User: The target is a bacterial phosphatidylethanolamine-binding protein.

Target sequence: MSISVNSSQFGEGQTIPAKYTCQGENISPPLAWNGLPENTQSLVLIMDDPDAPVGTWVHWVLYNLSPALTGLPEGVATGGKEVADTQQGLNSWKKPGYGGPCPPNGTHRYFFRLYALDVMLNLKAAPTKQQILKAMQNHVLDQGELMGTYRKR

Starting minibinder: DFISEEAFKFLRQFRANGDLEDMAGIMGVDEEVLNDPEKLREFLEELYDIFPEDFEEKGVTKKDLIFFYLYYQ

Co-folded model of the target and the binder:
Amino acid sequence: MSISVNSSQFGEGQTIPAKYTCQGENISPPLAWNGLPENTQSLVLIMDDPDAPVGTWVHWVLYNLSPALTGLPEGVATGGKEVADTQQGLNSWKKPGYGGPCPPNGTHRYFFRLYALDVMLNLKAAPTKQQILKAMQNHVLDQGELMGTYRKR
Amino acid sequence: DFISEEAFKFLRQFRANGDLEDMAGIMGVDEEVLNDPEKLREFLEELYDIFPEDFEEKGVTKKDLIFFYLYYQ
């Protein structure tokens, strides 16, 4: 069985509403998922854009999320109640939390990937995507993704 | 030192595409930064440090990136 990742605000391959981008409120979109393996101990969520000029630009890094979660509301914030600061890694702006799509030109693809792990990760505060990927090697039970697009209006 | 042919080819295309300006936009950097040599150097160092493996795959060192933008026409 495979993990399904969805949003109530956009479908697979569809435009991410401006609300969740630099041209709007710049807050995280709502997400929902299902199909987690029974032995899942934690979740990792990584949002990134592979279409930036040099390489992949990381927008959002969450880790050690509870396997009891079936999604996240919109507007997950640092210092908020939905996700502890100790569960938020660094985006490519070198800040914790969500940074929305802001492609300088053209249409970019934004991938929200959810990983189900068989462990809790033991990391220092504010890990990068690279540090999380290294720590979860050989611990990924399953994964799923949702892709949205954006082009500045 | 000398920029390799591989690195030079990438950097010429990167500049011709306006890719540095696009990265400045994504990173939230004002255009003034790109016109001031010392601020530009700092920006190029930061850019390289965000994507070291990506630049390395193109044969580009941090020195190559800085030298190309500051001193090579």

All structures and binding effects here are computed, not measured.

What do F51M and K63D do to the binder?

Expert: Together they are predicted to weaken binding. In a binder loop, F51 lies against the target's V54, G55 and W57; the flexible methionine keeps these and adds T56, while binder I50 reaches target S92 and K94. Position 63 has no lasting contact either way. The added contacts don't explain the loss, and the starting design remains the current lead.

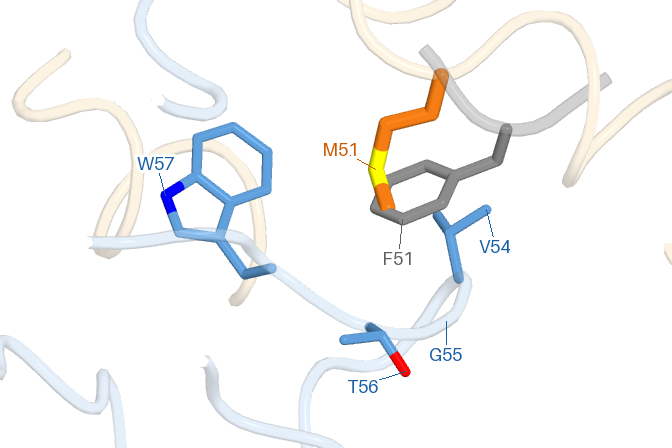
F51M beside target V54, G55, T56 and W57, with the old side chain gray, the new one orange and target residues blue. Each close-up shows one of several predicted models, with close polar atoms joined by dashes; the discussion ignores those that don't recur across predictions.

User: What about F51M with G25E and I50T?

Expert: Computed binding goes up, making this mutant the current lead. G25, in the binder's second helix, had no stable contact, whereas glutamate meets target P104 and forms a salt bridge with K152. T50, in the fourth helix, keeps target W57 and adds S92, a suitable neighbor for a small polar side chain. M51 again reaches target T56, and binder F14 picks up P53. The salt bridge plausibly helps, but no change is tested alone.

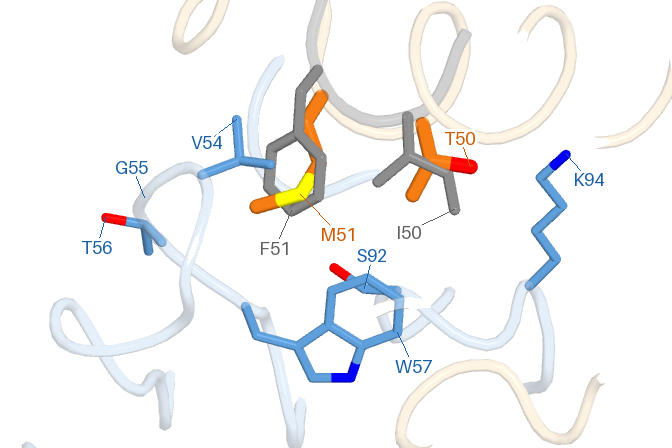
F51M and I50T with target V54, G55, T56, W57, S92 and K94.

User: How does a mutant with E25G, M51L and F55I fare?

Expert: It is predicted to bind far more weakly, and cannot be placed reliably on the target. Glycine gives up the bridge to target K152, while branched side chains replace M51 along target V54 to W57 and the fifth helix's F55 against V54. The starting design also has G25, so the lost bridge is probably only part of the cause.

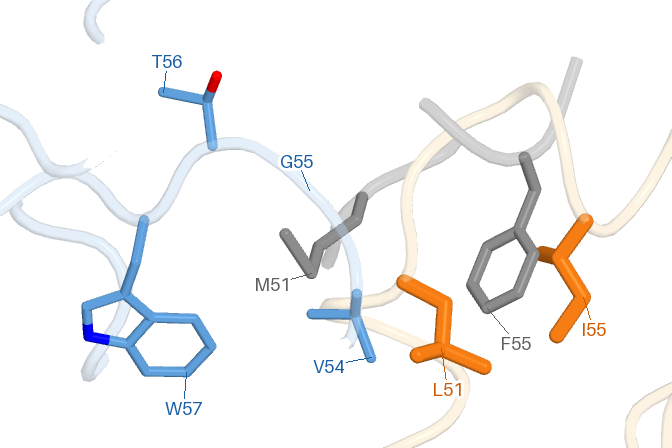
M51L and F55I near target V54, G55, T56 and W57.

User: And F14N, D22F and M51F?

Expert: The predicted effect is strongly negative, with no trustworthy binding position. Asparagine removes the first helix's aromatic cover over target P53 and V54, and F22 cannot reproduce the hydrogen bond from the second helix's D22 to target N105. F51 is accommodated in the starting design, which makes the other two likelier causes.

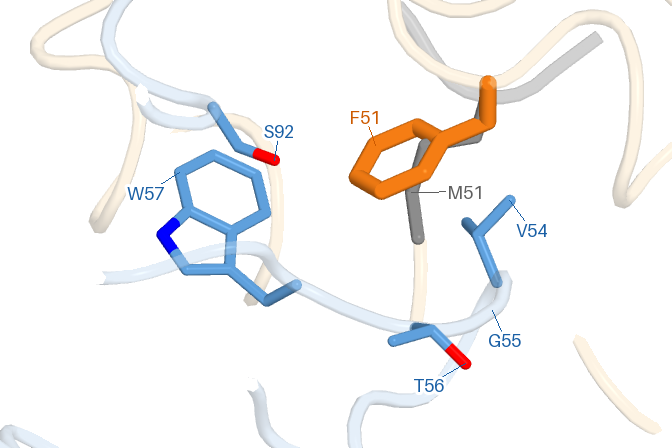
M51F among target V54, G55, T56, W57 and S92.

User: What happens with D22E, I26V and E53Q?

Expert: Computed binding drops sharply, and the binder's placement becomes uncertain. In the second helix, I26 touches target W57 and P104 and makes a backbone hydrogen bond to W93. Valine may underfill that space, and the longer E22 may misalign the bond to target N105. Q53, in the fifth helix, removes a charge beside target Q130. These chemically mild changes are costly as a set.

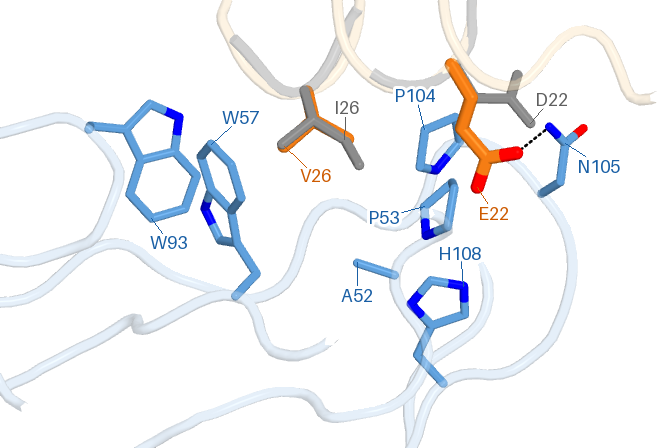
I26V and D22E with target A52, P53, W57, W93, P104, N105 and H108.

User: What do M23L and E53R give?

Expert: They are predicted to weaken binding greatly, leaving no dependable model of the complex. M23, in the second helix, spans target P53, V54 and W57, and branched leucine may fit that nonpolar surface less well. R53 also reverses the charge next to target Q130, so either could be responsible.

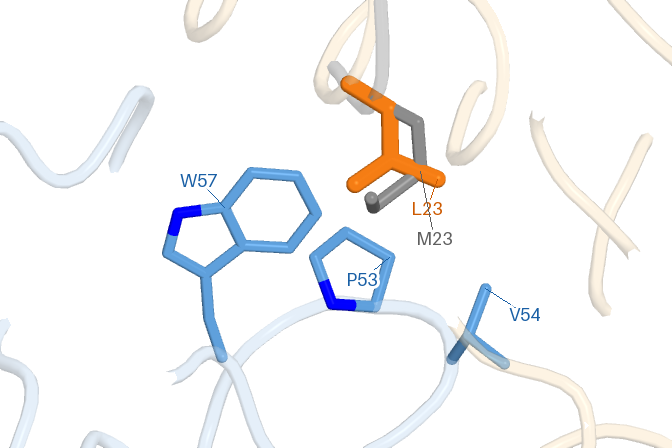
M23L, laid onto the earlier design's pose, with target P53, V54 and W57.

User: How about F14S with E46A?

Expert: This mutant is predicted to bind more weakly, and in a different position. Serine loses F14's contacts with target P53 and V54. In the fourth helix, alanine loses E46's salt bridge to target K94 and sits against P53 and V54 instead. Removing both anchors may be what lets the binder shift.

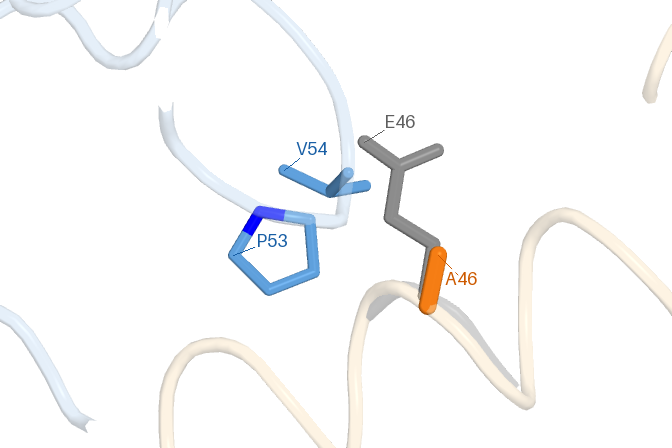
E46A with target P53 and V54, the old binder laid onto the new pose.

User: What is the effect of E6Q and D19Q?

Expert: The predicted effect is positive, and both join the current lead. Position 6, in the first helix, stays clear of the target, and position 19, in the second, touches target P53 before and after. A neutral amide may suit that nonpolar ring better than a charge does, although the contacts show no difference.

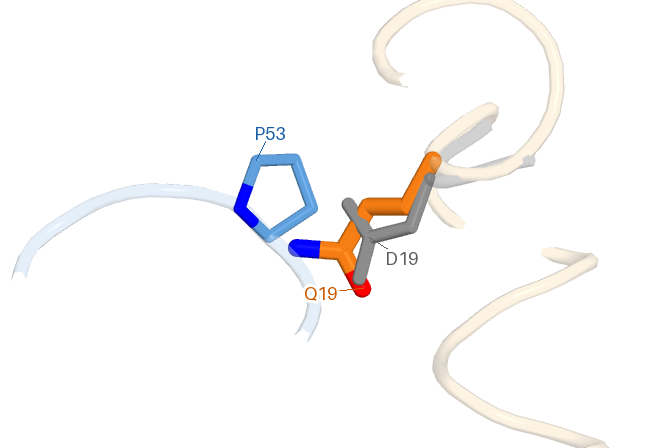
D19Q beside target P53.

User: And combining E25R, M27Y and E53Y?

Expert: Computed binding falls steeply, with no clear docking arrangement. Arginine puts a positive charge where E25 pairs with target K152, which could cause repulsion. Tyrosine may be too bulky for M27's place in the second helix, against target W57. E53 only grazes target Q130, so replacing it gives up little direct contact.

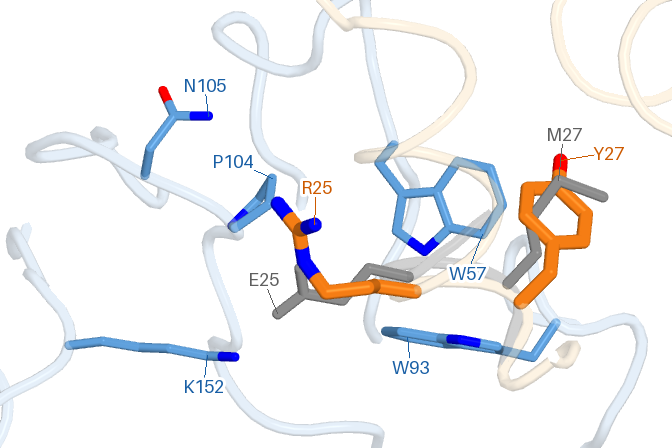
E25R and M27Y, laid onto the earlier design's pose, with target W57, W93, P104, N105 and K152.

User: What about T50F, D54N and K58L?

Expert: The mutant is predicted to bind much more weakly, and its position is unresolved. Phenylalanine may crowd the space T50 occupies by target W57 and S92. In the fifth helix, D54 loses its charge beside target V54 and G55, as does K58, which just brushes V54. Their separate contributions are unknown.

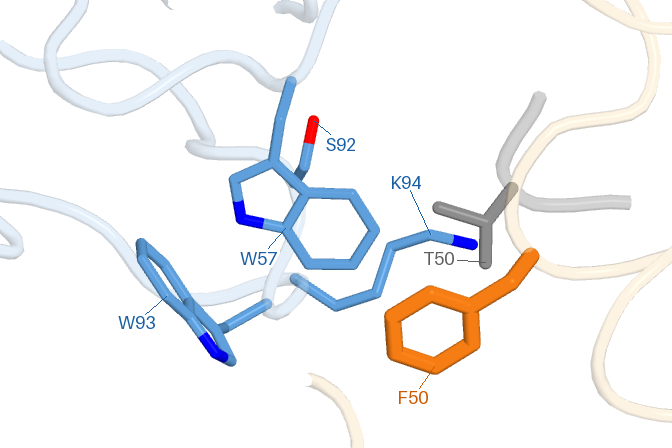
T50F near target W57, S92, W93 and K94.

User: How do A24V, K39E and F55L turn out?

Expert: Predicted binding is essentially unchanged, and the current lead stays. Positions 24 and 39 have no lasting target contact. Leucine preserves F55's contact with target V54, suggesting that a nonpolar side chain can serve there without a ring. Binder I26 additionally touches target P53, with no net benefit.

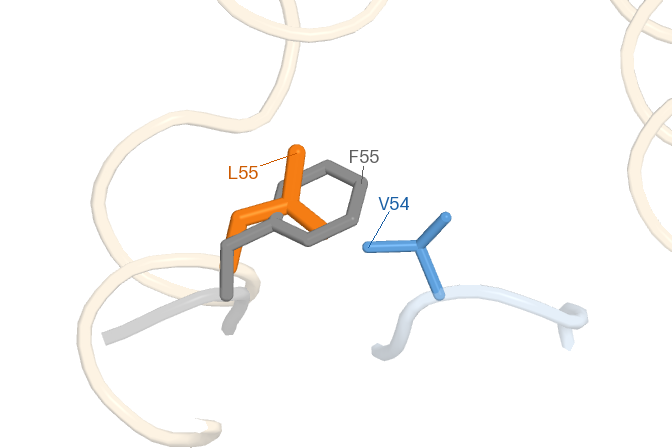
F55L against target V54.

User: What comes of M23S, M27K and F55Y?

Expert: The predicted effect is heavily negative, and no reliable placement emerges. Serine shrinks the side chain covering target P53, V54 and W57, lysine brings a charge toward W57, and tyrosine adds a hydroxyl near V54. All three make nonpolar contacts more polar, which probably suits this patch poorly.

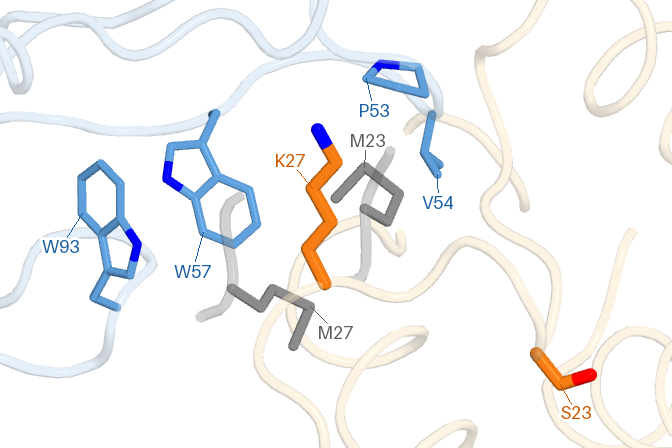
M23S and M27K, laid onto the earlier design's pose, with target P53, V54, W57 and W93.

User: And Q13S with Y72A?

Expert: The pair is predicted to strengthen binding and is carried into the current lead. Neither position 13, in the first helix, nor 72, in the terminal loop, holds a target contact before or after, so the contacts leave this gain unexplained.

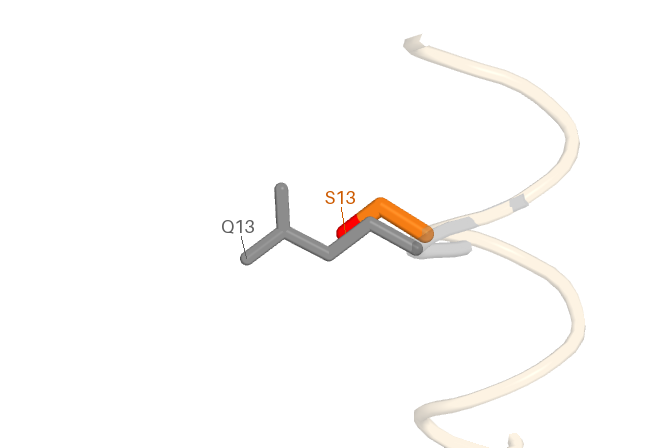
Q13S, with no target residue close enough to draw.

User: What do D22L and D54R do?

Expert: Computed binding goes down a long way, and the complex is poorly defined. Leucine cannot replace D22's hydrogen bond to target N105. Binder D54, against target V54 and G55, now also hydrogen-bonds to the T56 backbone, a role that long, positive arginine is unlikely to fill.

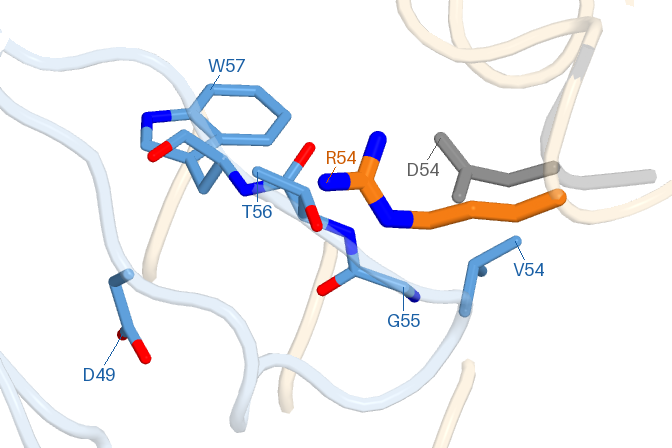
D54R, laid onto the earlier design's pose, with target D49, V54, G55, T56 and W57.

User: How about E5P and K39E?

Expert: The predicted effect is neutral, so neither is kept. These positions, in the first and fourth helices, have no stable contact with the target in either form.

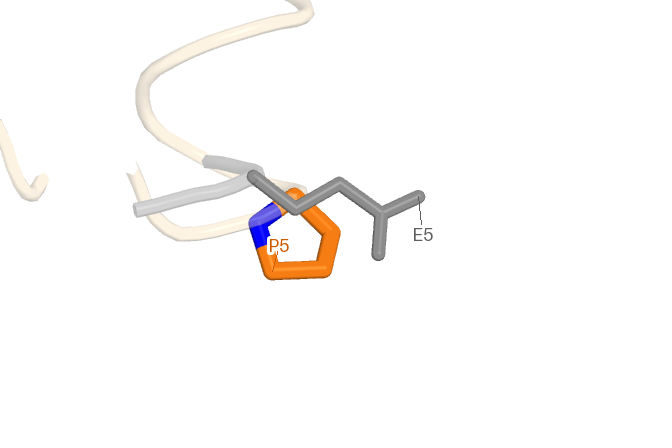
E5P, with no target residue within drawing range.

User: What happens with Q19N, E25R and M51A?

Expert: They are predicted to weaken binding substantially. N19 still touches target P53, but R25 loses the bridge to K152 and only skims P104 and N105. Alanine keeps target V54 while losing M51's reach to G55, T56 and W57. The lost charge pair and thinner packing probably both matter.

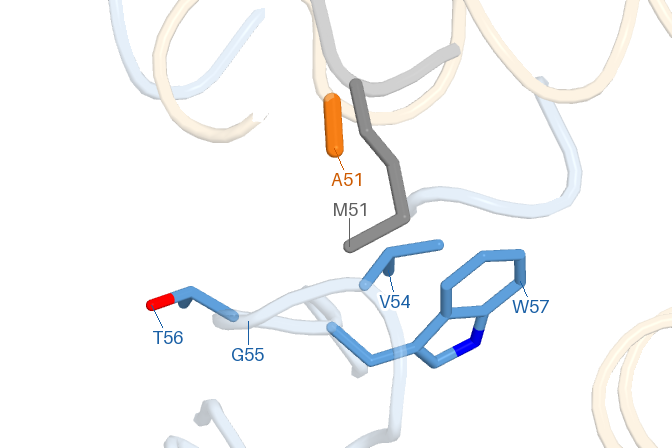
M51A with target V54, G55, T56 and W57.

User: And I26V with E53P?

Expert: This mutant is predicted to bind far more weakly, without a credible position on the target. Valine shortens the side chain against target W57 and P104. E53 has little contact with target Q130, but proline could distort the binder's fifth helix. Both mutants carrying I26V do badly, though each also alters position 53.

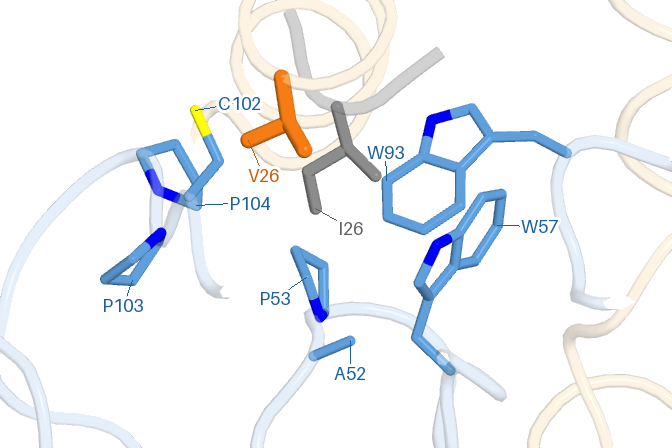
I26V, laid onto the earlier design's pose, with target A52, P53, W57, W93, C102, P103 and P104.

User: What about E31P, E32S and K62L?

Expert: Computed binding goes up, and this becomes the current lead. Positions 31 and 32, in the third helix, and 62, in the sixth, have no lasting target contact before or after. Elsewhere, binder D49 gains a salt bridge to target K94, so the changes may act indirectly through the binder's shape.

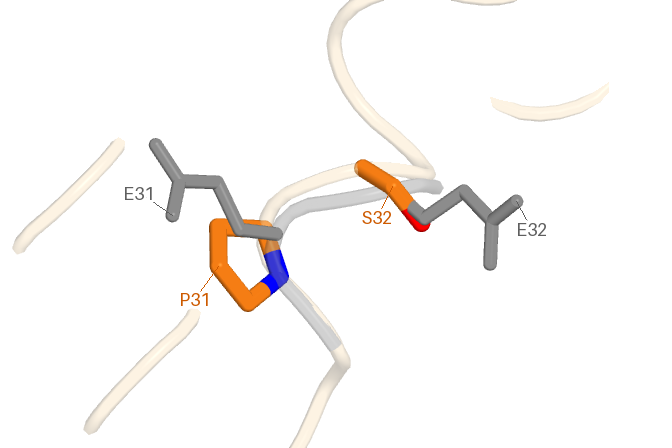
E31P and E32S, with no target residue near enough to show.

User: Which design is best overall, and what does this target want?

Expert: The current lead is best, predicted to bind far more tightly than the start, with a confidently modelled interface. It carries E6Q, Q13S, D19Q, G25E, E31P, E32S, I50T, F51M, K62L and Y72A.

Final sequence: DFISEQAFKFLRSFRANGQLEDMAEIMGVDPSVLNDPEKLREFLEELYDTMPEDFEEKGVTLKDLIFFYLYAQ

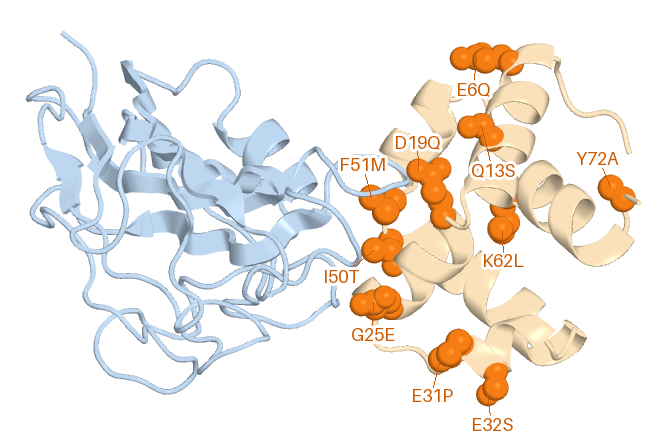
The final complex, target pale blue and binder pale orange, with side chains that differ from the start as orange spheres.

The predictions favor nonpolar cover over the target's P53 to W57 stretch, supplied by binder F14, M23, I26, M27, M51 and F55, with leucine tolerated at 55. Neutral Q19 beside target P53 and compact T50 beside W57 and S92 complete that surface. Around it they favor acidic binder residues: E25 for target K152, E46 and D49 for K94, D22 for N105, and D54 for the T56 backbone. Binder E53 stays beside target Q130, though that contact is light.

They disfavor shrinking the nonpolar side chains or making them polar, an aromatic ring at binder position 50, arginine facing target K152, and replacing D22 or D54. Every mutant combines several changes, so these preferences are inferred from groups of changes.